The binder covered a largely nonpolar surface on a YcgL domain-containing protein from Arenimonas. Two target helices and a neighbouring strand presented valine, phenylalanine, leucine and methionine side chains, bordered by prolines and by polar and charged groups. All structures and binding outcomes described here came from computation, and none was measured.

Target sequence: MDMKRAPAAMPGADEVVLEIRSHYRLKDKPVRMLEVLRVFLPREAQATYEALRRGEVVPVRRGPRAPLEQLASSMEAQGFEVAVRPAGAR

Starting binder, a 71-residue minibinder: SEAEKIRAEARLFNMFFKVFRYVEEQKKKGKPVSPEKKQRFKDLIAKTAEAIKAGDAEEFARGMRQLEAMI

This is the structural model for those sequences.
Amino acid sequence: MDMKRAPAAMPGADEVVLEIRSHYRLKDKPVRMLEVLRVFLPREAQATYEALRRGEVVPVRRGPRAPLEQLASSMEAQGFEVAVRPAGAR
Amino acid sequence: SEAEKIRAEARLFNMFFKVFRYVEEQKKKGKPVSPEKKQRFKDLIAKTAEAIKAGDAEEFARGMRQLEAMI
Repeated sequence: MDMKRAPAAMPGADEVVLEIRSHYRLKDKPVRMLEVLRVFLPREAQATYEALRRGEVVPVRRGPRAPLEQLASSMEAQGFEVAVRPAGAR
Repeated sequence: SEAEKIRAEARLFNMFFKVFRYVEEQKKKGKPVSPEKKQRFKDLIAKTAEAIKAGDAEEFARGMRQLEAMI
């Protein structure tokens, strides 16, 4: 049950969410995928990997657009399929 | 600041893959990286990630330089 709704416009209303959608090596390099996920998501790495393997999209960071677009670009350069989306708050 | 932390994460993310490629290339050349050096990579990456969380720009920069020097 998810009762969450995008909050009304407040400080951070222009925040974005960085989502991981996949990696082209997700199936054949599980150890590498888990190792990188453990560095950046130390408590969520296994669950994130399993969700990605199920084809789920996993939100992993929330914050200002410009630096998150930079992080997304770095992830794309390393083979991740990611997206940056508005947080939906106004 | 949160923006600075995210930018540091992007740099460490790129460095992680540089280290991984270095290890794989050394193996392909018949010069596999020793288990001790692999552990040093892991320890430095973890320490550098902790520096990001702590907002410790000097320790982050030191970790990145040490990683670059090892590859």

Binder helix 1 supplied most of the starting interface. Its Ala3, Ile6, Arg7 and Ala10 lay along the target stretch from Pro64 to Leu71, and its Glu9 formed a salt bridge with target Arg61. Binder Leu12, Phe13, Phe16 and Phe17 covered the patch around target Val36, Val39, Phe40, Met75 and Phe80, while binder Phe20 reached target Arg32. Binder Asn14 and Arg21 hydrogen-bonded to target Ser74 and Gln78, respectively, and Ile45 of binder helix 2 rested on target Val39. Each trial made substitutions in the parent, meaning the best binder up to that point, and was compared with it.

In trial 1, p.Phe20Leu + p.Ala49Glu underperformed in silico. Leu20 in helix 1 still lay against target Arg32. Glu49 in helix 2 brought a carboxylate to the edge of target Val39 and Phe40, which offered no compensating charge. Elsewhere, binder Glu2 and Ile6 gained contact with target Arg61, but packing on target Pro64, Pro67 and Val36 was lost. The starting design remained the parent.

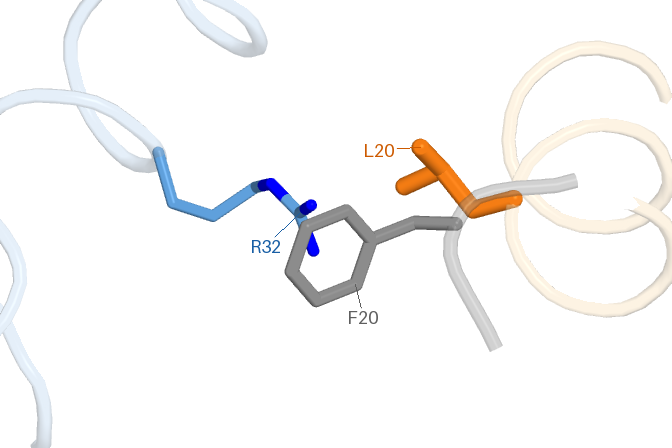
The p.Phe20Leu site beside target Arg32, with the old side chain gray, the new one orange and target residues blue. The close-ups each come from a single predicted structure, whose polar contacts are dashed; the text follows the consensus of the predictions, so the two can differ.

Trial 2 made p.Phe20Leu alone, and computed binding was essentially unchanged. Leucine covered target Arg32 as the ring had, although binder Ala3 slipped off target Pro67 and binder Phe17 off target Phe80. The aromatic ring seemed dispensable, which pointed to Glu49 as the likelier liability in trial 1. The substitution was not kept.

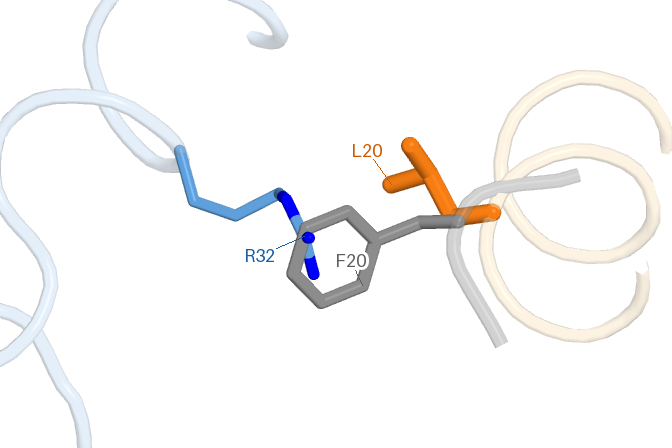
A close view of p.Phe20Leu with target Arg32.

Trial 3, p.Asn14Asp + p.Ala46Phe, was predicted to stabilize the complex. Asp14 preserved the hydrogen bond to target Ser74. In helix 2, where Ala46 had made no lasting contact, the phenylalanine reached target Arg38 and Val39. A ring can cover both a valine and the aliphatic part of an arginine, a plausible source of the gain, though neither substitution was tested alone. Both entered the parent.

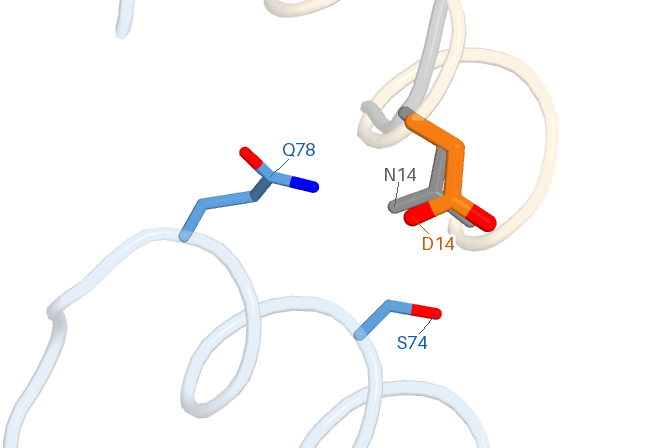
The p.Asn14Asp site with target Ser74 and Gln78.

With p.Ala3Glu + p.Phe46Lys in trial 4, computed binding went down. Glu3, near the start of helix 1, packed against target Pro67, which alanine had only grazed, and binder Arg7 gained a hydrogen bond to target Gln70. Lys46, however, lost the ring's hold on target Arg38 and Val39. That loss, along with a positive charge placed near an arginine, may have outweighed the gains. The pair was dropped.

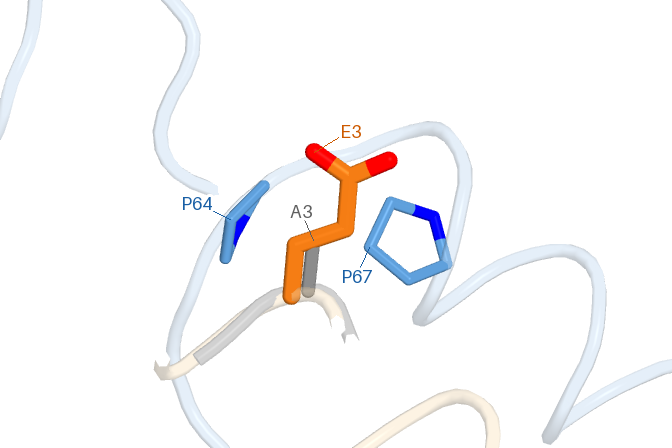
The p.Ala3Glu site with target Pro64 and Pro67.

Trial 5 isolated p.Ala49Glu, which was predicted to destabilize the complex. The glutamate again only brushed target Val39 and Phe40, and binder Phe16 lost contact with target Glu35. Together with trial 1, this suggested that an unpaired charge suited this nonpolar edge poorly. Ala49 stayed.

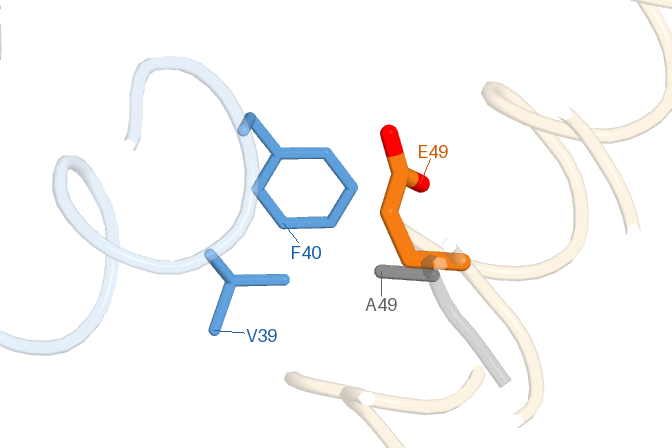
The p.Ala49Glu site with target Val39 and Phe40.

The single substitution p.Ala3Met underperformed in silico in trial 6. Methionine packed on target Pro64 and Pro67, both of which alanine had scarcely reached, and no contact was lost. The contacts therefore did not explain the decline, and Ala3 was retained.

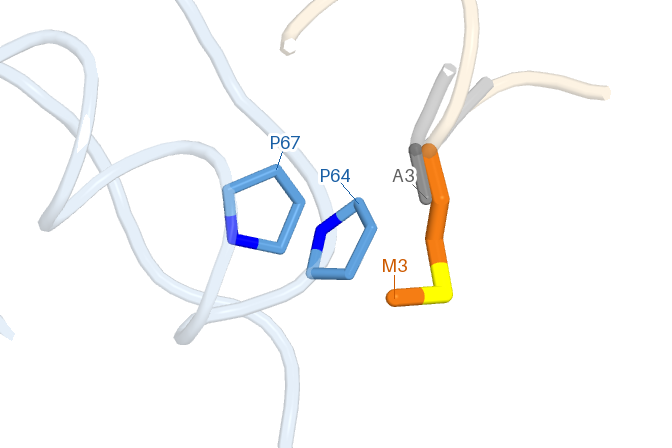
The p.Ala3Met site with target Pro64 and Pro67.

In trial 7, p.Arg7Ile + p.Glu9Lys sent computed binding sharply down. The variant could not be placed reliably on the target, so its contacts were unknown. In the parent, Arg7 had only skimmed target Pro67 and Gln70, whereas Glu9 had paired with target Arg61. Lysine would replace that attraction with repulsion, making it the stronger suspect. The parent was unchanged.

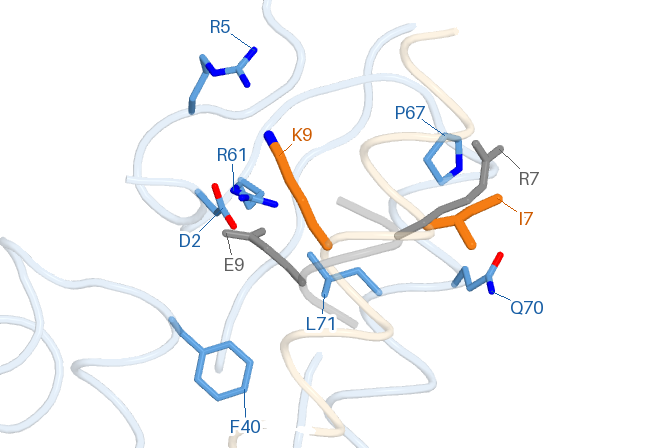
The p.Arg7Ile + p.Glu9Lys sites, with target residues including Phe40, Arg61, Pro67 and Gln70.

Trial 8, p.Glu2Asp + p.Glu9Lys, was predicted to destabilize the complex severely, again leaving the binder's position uncertain. Binder Glu2 had been at the fringe of target Arg62 and Pro64, and aspartate conserved its charge. The charge reversal facing target Arg61 was the more drastic change. Neither substitution was kept.

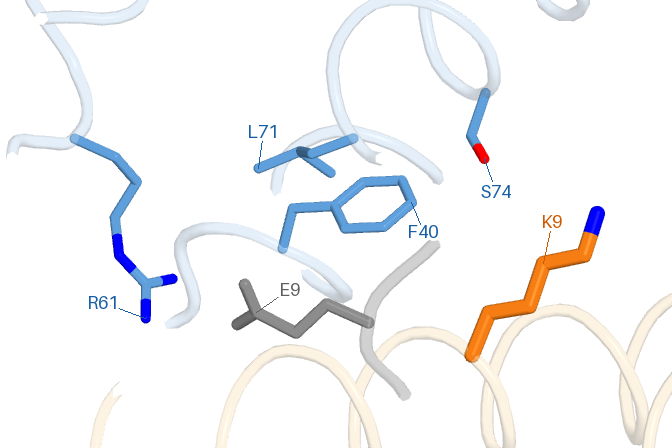
The p.Glu9Lys site with target Phe40, Arg61, Leu71 and Ser74.

In trial 9, p.Glu9Lys + p.Lys42Ala underperformed in silico by a wide margin and gave no dependable binding geometry. It removed the binder's side of the salt bridge to target Arg61 and of another, from Lys42 in helix 2 to target Glu35. Lys9 was never tested alone, but the same result with three different partners strongly implicated it. The parent kept Glu9 and Lys42.

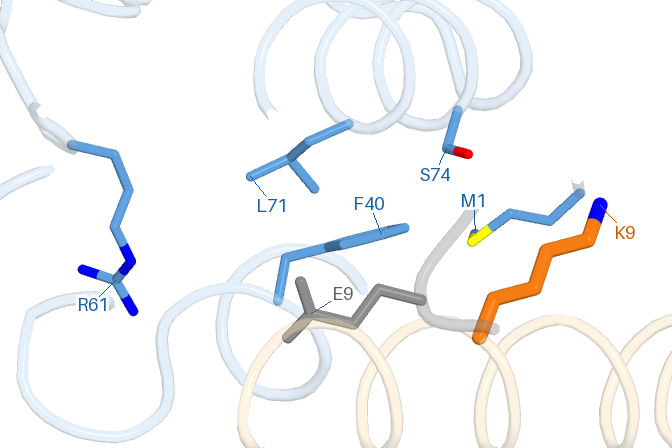
The p.Glu9Lys site with target residues including Phe40, Arg61 and Leu71.

Computed binding fell steeply with p.Ala10Met + p.Leu12Asp in trial 10, and no trustworthy arrangement of the complex emerged. Ala10 had fitted against target Gln70 and Leu71, where methionine might have been too bulky. Leu12 had covered target Phe40, a poor neighbour for a carboxylate that needs water or a polar partner. Either could have been responsible, and both were discarded.

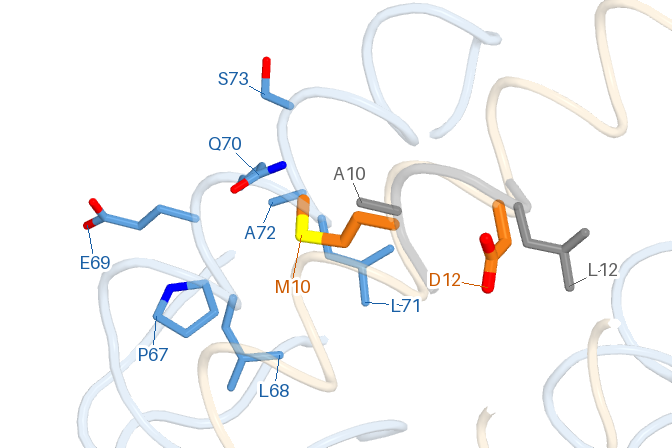
The p.Ala10Met + p.Leu12Asp variant superimposed on the parent's pose, with target residues Pro67 to Ser73.

Trial 11, p.Asp14Glu, was predicted to destabilize the complex. The longer side chain kept the hydrogen bond to target Ser74 and also packed against that residue. Binder Glu9 gained contact with target Phe40, while binder Ala10 lost target Gln70. The extra methylene may have nudged the helix or added flexibility, but the contacts gave no clear cause. Asp14 remained.

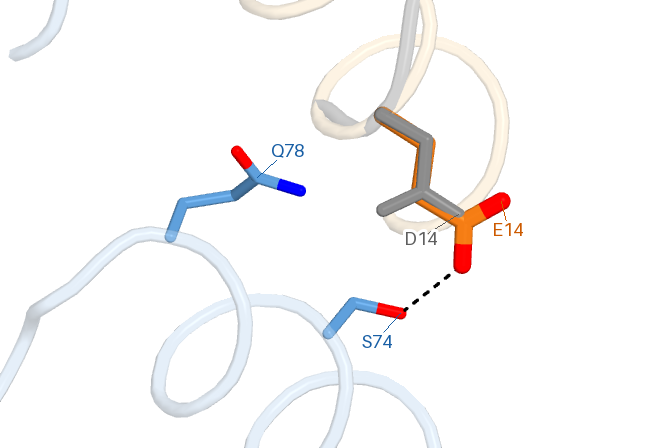
The p.Asp14Glu site with target Ser74 and Gln78.

In trial 12, p.Ala3Leu + p.Lys42Arg heavily underperformed in silico. Leu3 packed on target Pro67, but Arg42 hardly reached target Glu35 and the salt bridge disappeared. Keeping the positive charge had not preserved the pairing, perhaps because arginine differs in length and shape. Since a larger residue at position 3 had already been unfavorable alone, the blame could not be assigned. The pair was set aside.

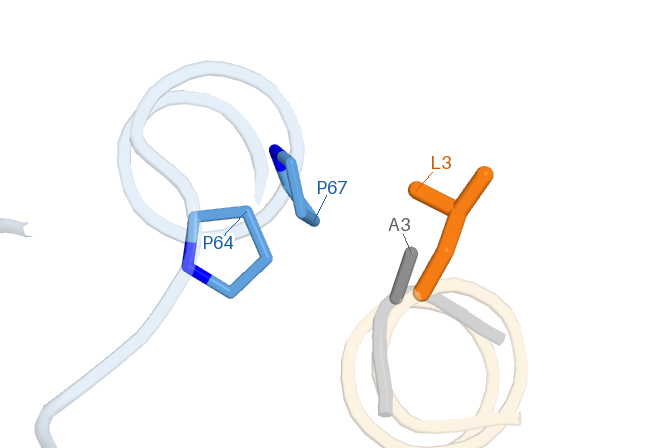
The p.Ala3Leu site with target Pro64 and Pro67.

Computed binding went up with p.Phe13Leu in trial 13. At the centre of the interface, leucine retained target Phe40, Ser74, Met75 and Gln78 while giving up Val36 and Phe80. Binder Asp14 switched its hydrogen bond from target Ser74 to Gln78, binder Glu9 gained target Phe40, and binder Ala10 lost target Gln70. The smaller nonpolar side chain may have let the helix settle more comfortably than the rigid ring allowed. Leu13 joined the parent.

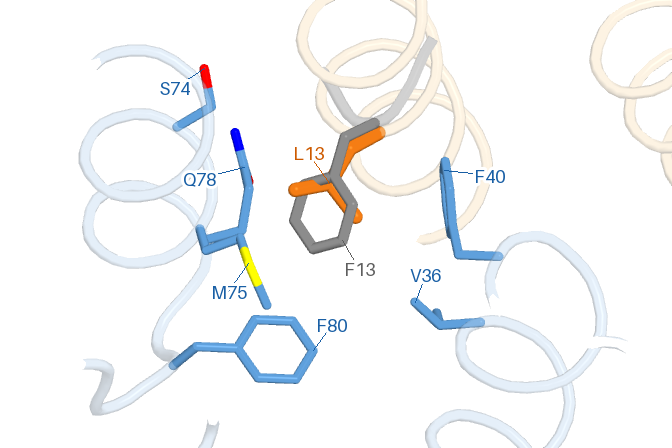
The p.Phe13Leu site with target Val36, Phe40, Ser74, Met75, Gln78 and Phe80.

Trial 14, p.Phe20His, performed about as well as the parent in silico. Histidine stayed against target Arg32 and added a hydrogen bond to it, but contact with target Val36 was lost, as was the salt bridge from binder Glu24 to target Arg32. These changes may have roughly cancelled. Phe20 was retained at what appeared to be a tolerant position.

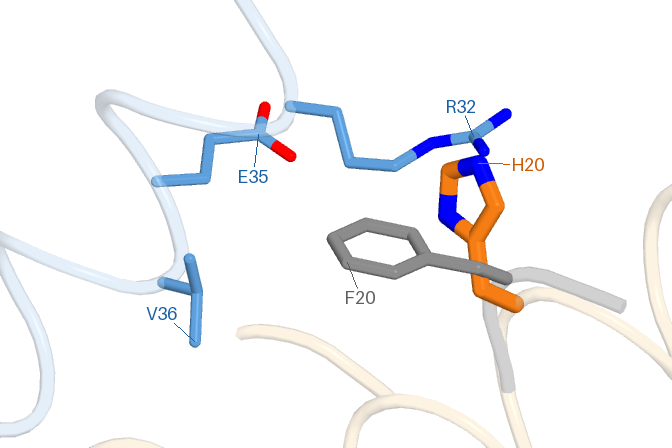
The p.Phe20His site with target Arg32, Glu35 and Val36.

In trial 15, p.Lys42Trp + p.Phe46Ile was predicted to destabilize the complex greatly. Tryptophan lay against target Glu35 but could not pair with its charge, and the shorter, branched Ile46 no longer held target Arg38 and Val39. In helix 1, Leu12 shifted from target Phe40 to Val39, Ile6 left target Pro64, and Asp14 lost its bond to target Gln78. Weakening both helix 2 contacts probably unsettled the wider interface. Neither substitution went forward.

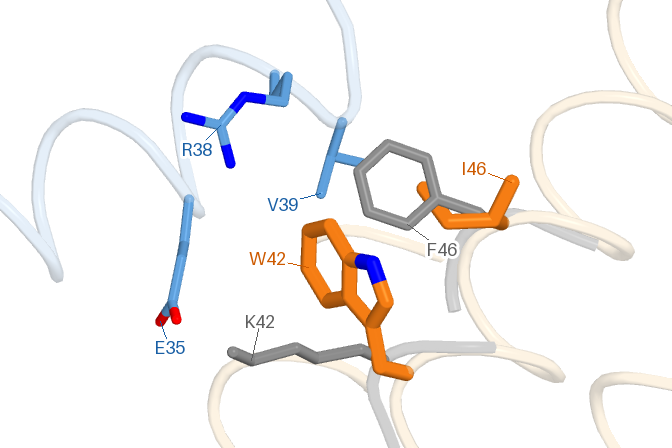
The p.Lys42Trp + p.Phe46Ile sites with target Glu35, Arg38 and Val39.

Trial 16, p.Leu12Asp + p.Arg21Lys, brought a large drop in computed binding. Asp12 lost target Phe40 and only grazed Val39, while Lys21 did not sustain the arginine's hydrogen bond to target Gln78. Other helix 1 residues rearranged, gaining some contacts and losing others. This second large decline with Asp12 supported a need for nonpolar cover over target Phe40, although Lys21 could also have contributed. The parent stood.

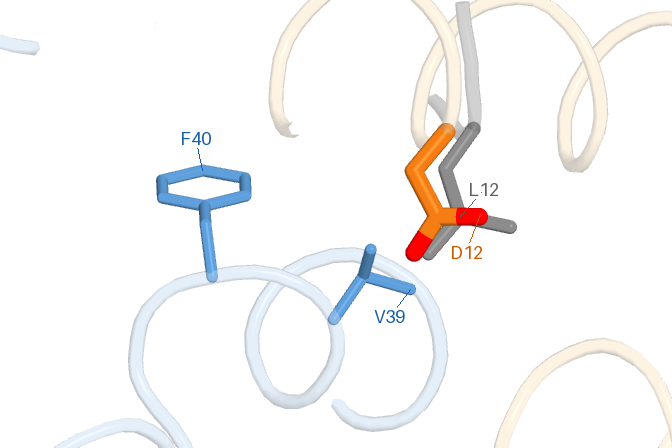
The p.Leu12Asp site with target Val39 and Phe40.

With p.Ile6Leu + p.Arg7Gln in trial 17, computed binding held about level. Leu6 kept target Pro67 and Leu68 and exchanged Pro64 and Leu71 for Arg61. Gln7 only skimmed target Pro67 and Gln70, where arginine had packed on the latter. This stretch seemed to accept a different aliphatic shape and the loss of a charge, but the pair was not adopted.

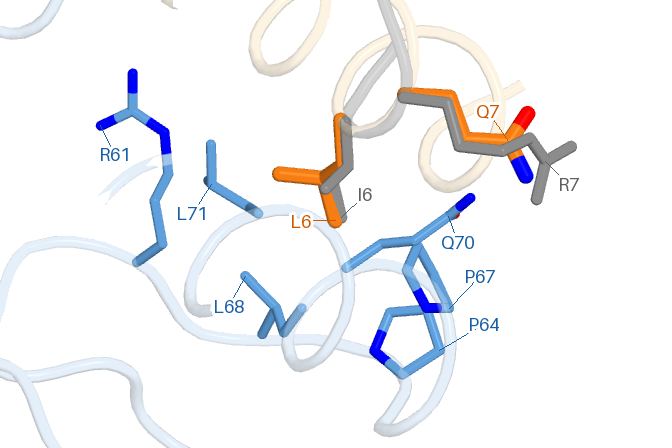
The p.Ile6Leu + p.Arg7Gln sites with target Arg61, Pro64, Pro67, Leu68, Gln70 and Leu71.

In trial 18, p.Leu13Met + p.Phe16Tyr underperformed in silico. Met13 kept leucine's partners and added a backbone hydrogen bond with target Gln78. Tyr16 stayed on target Val36 and Val39 but lost Glu35. Binder Arg7 and Ala10 gained contacts, while Ala3 and Ile6 left the target prolines and Asp14 lost its bond to target Gln78. Methionine's flexibility or tyrosine's added hydroxyl might have been costly, but the two were not separated. Both were dropped.

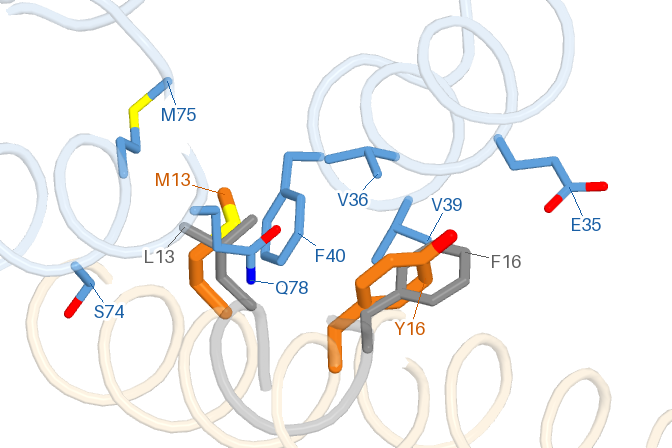
The p.Leu13Met + p.Phe16Tyr sites with target Glu35, Val36, Val39, Phe40, Ser74, Met75 and Gln78.

Trial 19, p.Phe16Val + p.Lys53Arg, outperformed the parent in silico. Val16 gave up the ring's packing on target Glu35, Val36 and Val39, keeping only a glancing contact with Val36. In helix 2, where Lys53 had merely brushed target Pro42, arginine packed on that loop residue and hydrogen-bonded to the backbone of target Val39. Binder Ala49 also settled onto target Val39. Less bulk at position 16 may have let helix 2 approach, or Arg53 may have drawn it in; neither effect was isolated. Both substitutions were kept.

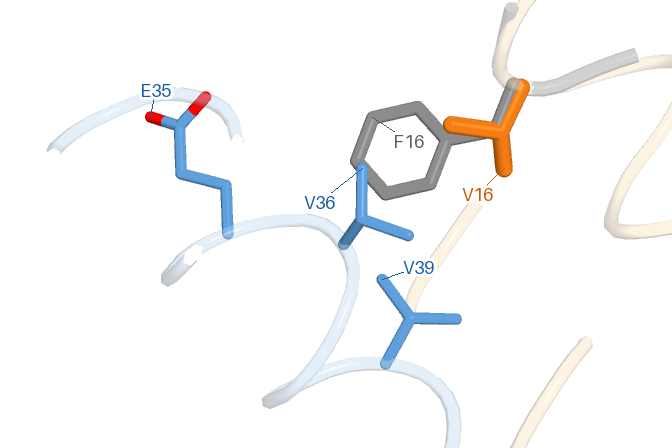
The p.Phe16Val site with target Glu35, Val36 and Val39.

The best design overall thus carried p.Phe13Leu + p.Asn14Asp + p.Phe16Val + p.Ala46Phe + p.Lys53Arg. It far outperformed the starting binder in silico, and its interface was predicted with confidence.

Final binder sequence: SEAEKIRAEARLLDMVFKVFRYVEEQKKKGKPVSPEKKQRFKDLIFKTAEAIRAGDAEEFARGMRQLEAMI

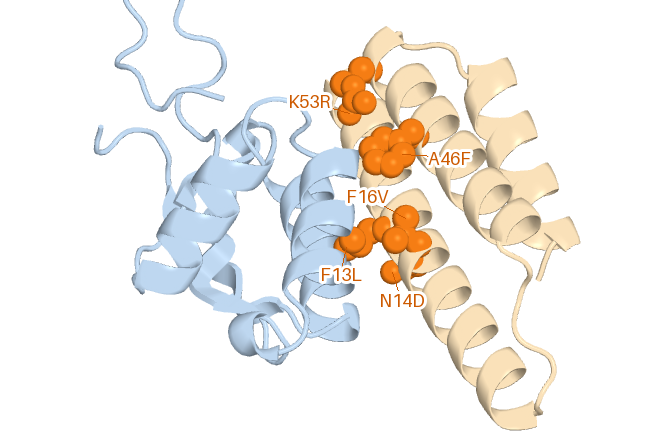
The whole final complex, with the target pale blue, the binder pale orange and side chains that differ from the start as orange spheres.

The predictions favored a well-fitted nonpolar centre on binder helix 1: Ile6 by target Pro67, Leu68 and Leu71, a small Ala10 against target Leu71, Leu12 on target Phe40, and Phe17 over target Val36 and Phe80. At position 13, facing target Phe40 and Met75, leucine was preferred to phenylalanine. Valine suited position 16, at least alongside Arg53. On binder helix 2, the favored arrangement surrounded target Val39 with Ile45, an aromatic Phe46, a small Ala49 and the backbone-bonding Arg53.

Around that centre, the predictions favored matched polar groups: binder Glu9 opposite target Arg61, binder Lys42 opposite target Glu35, and a short Asp14 and a long Arg21 hydrogen-bonding to target Gln78. Binder position 20 tolerated leucine or histidine, and positions 6 and 7 tolerated leucine and glutamine together. Single substitutions argued against methionine at position 3, glutamate at 14 and glutamate at 49. Paired substitutions argued, less directly, against a positive charge at 9, a carboxylate at 12, and removing Lys42 or Phe46. Across this surface, computed binding favored matching shape and charge over simply adding bulk or contacts.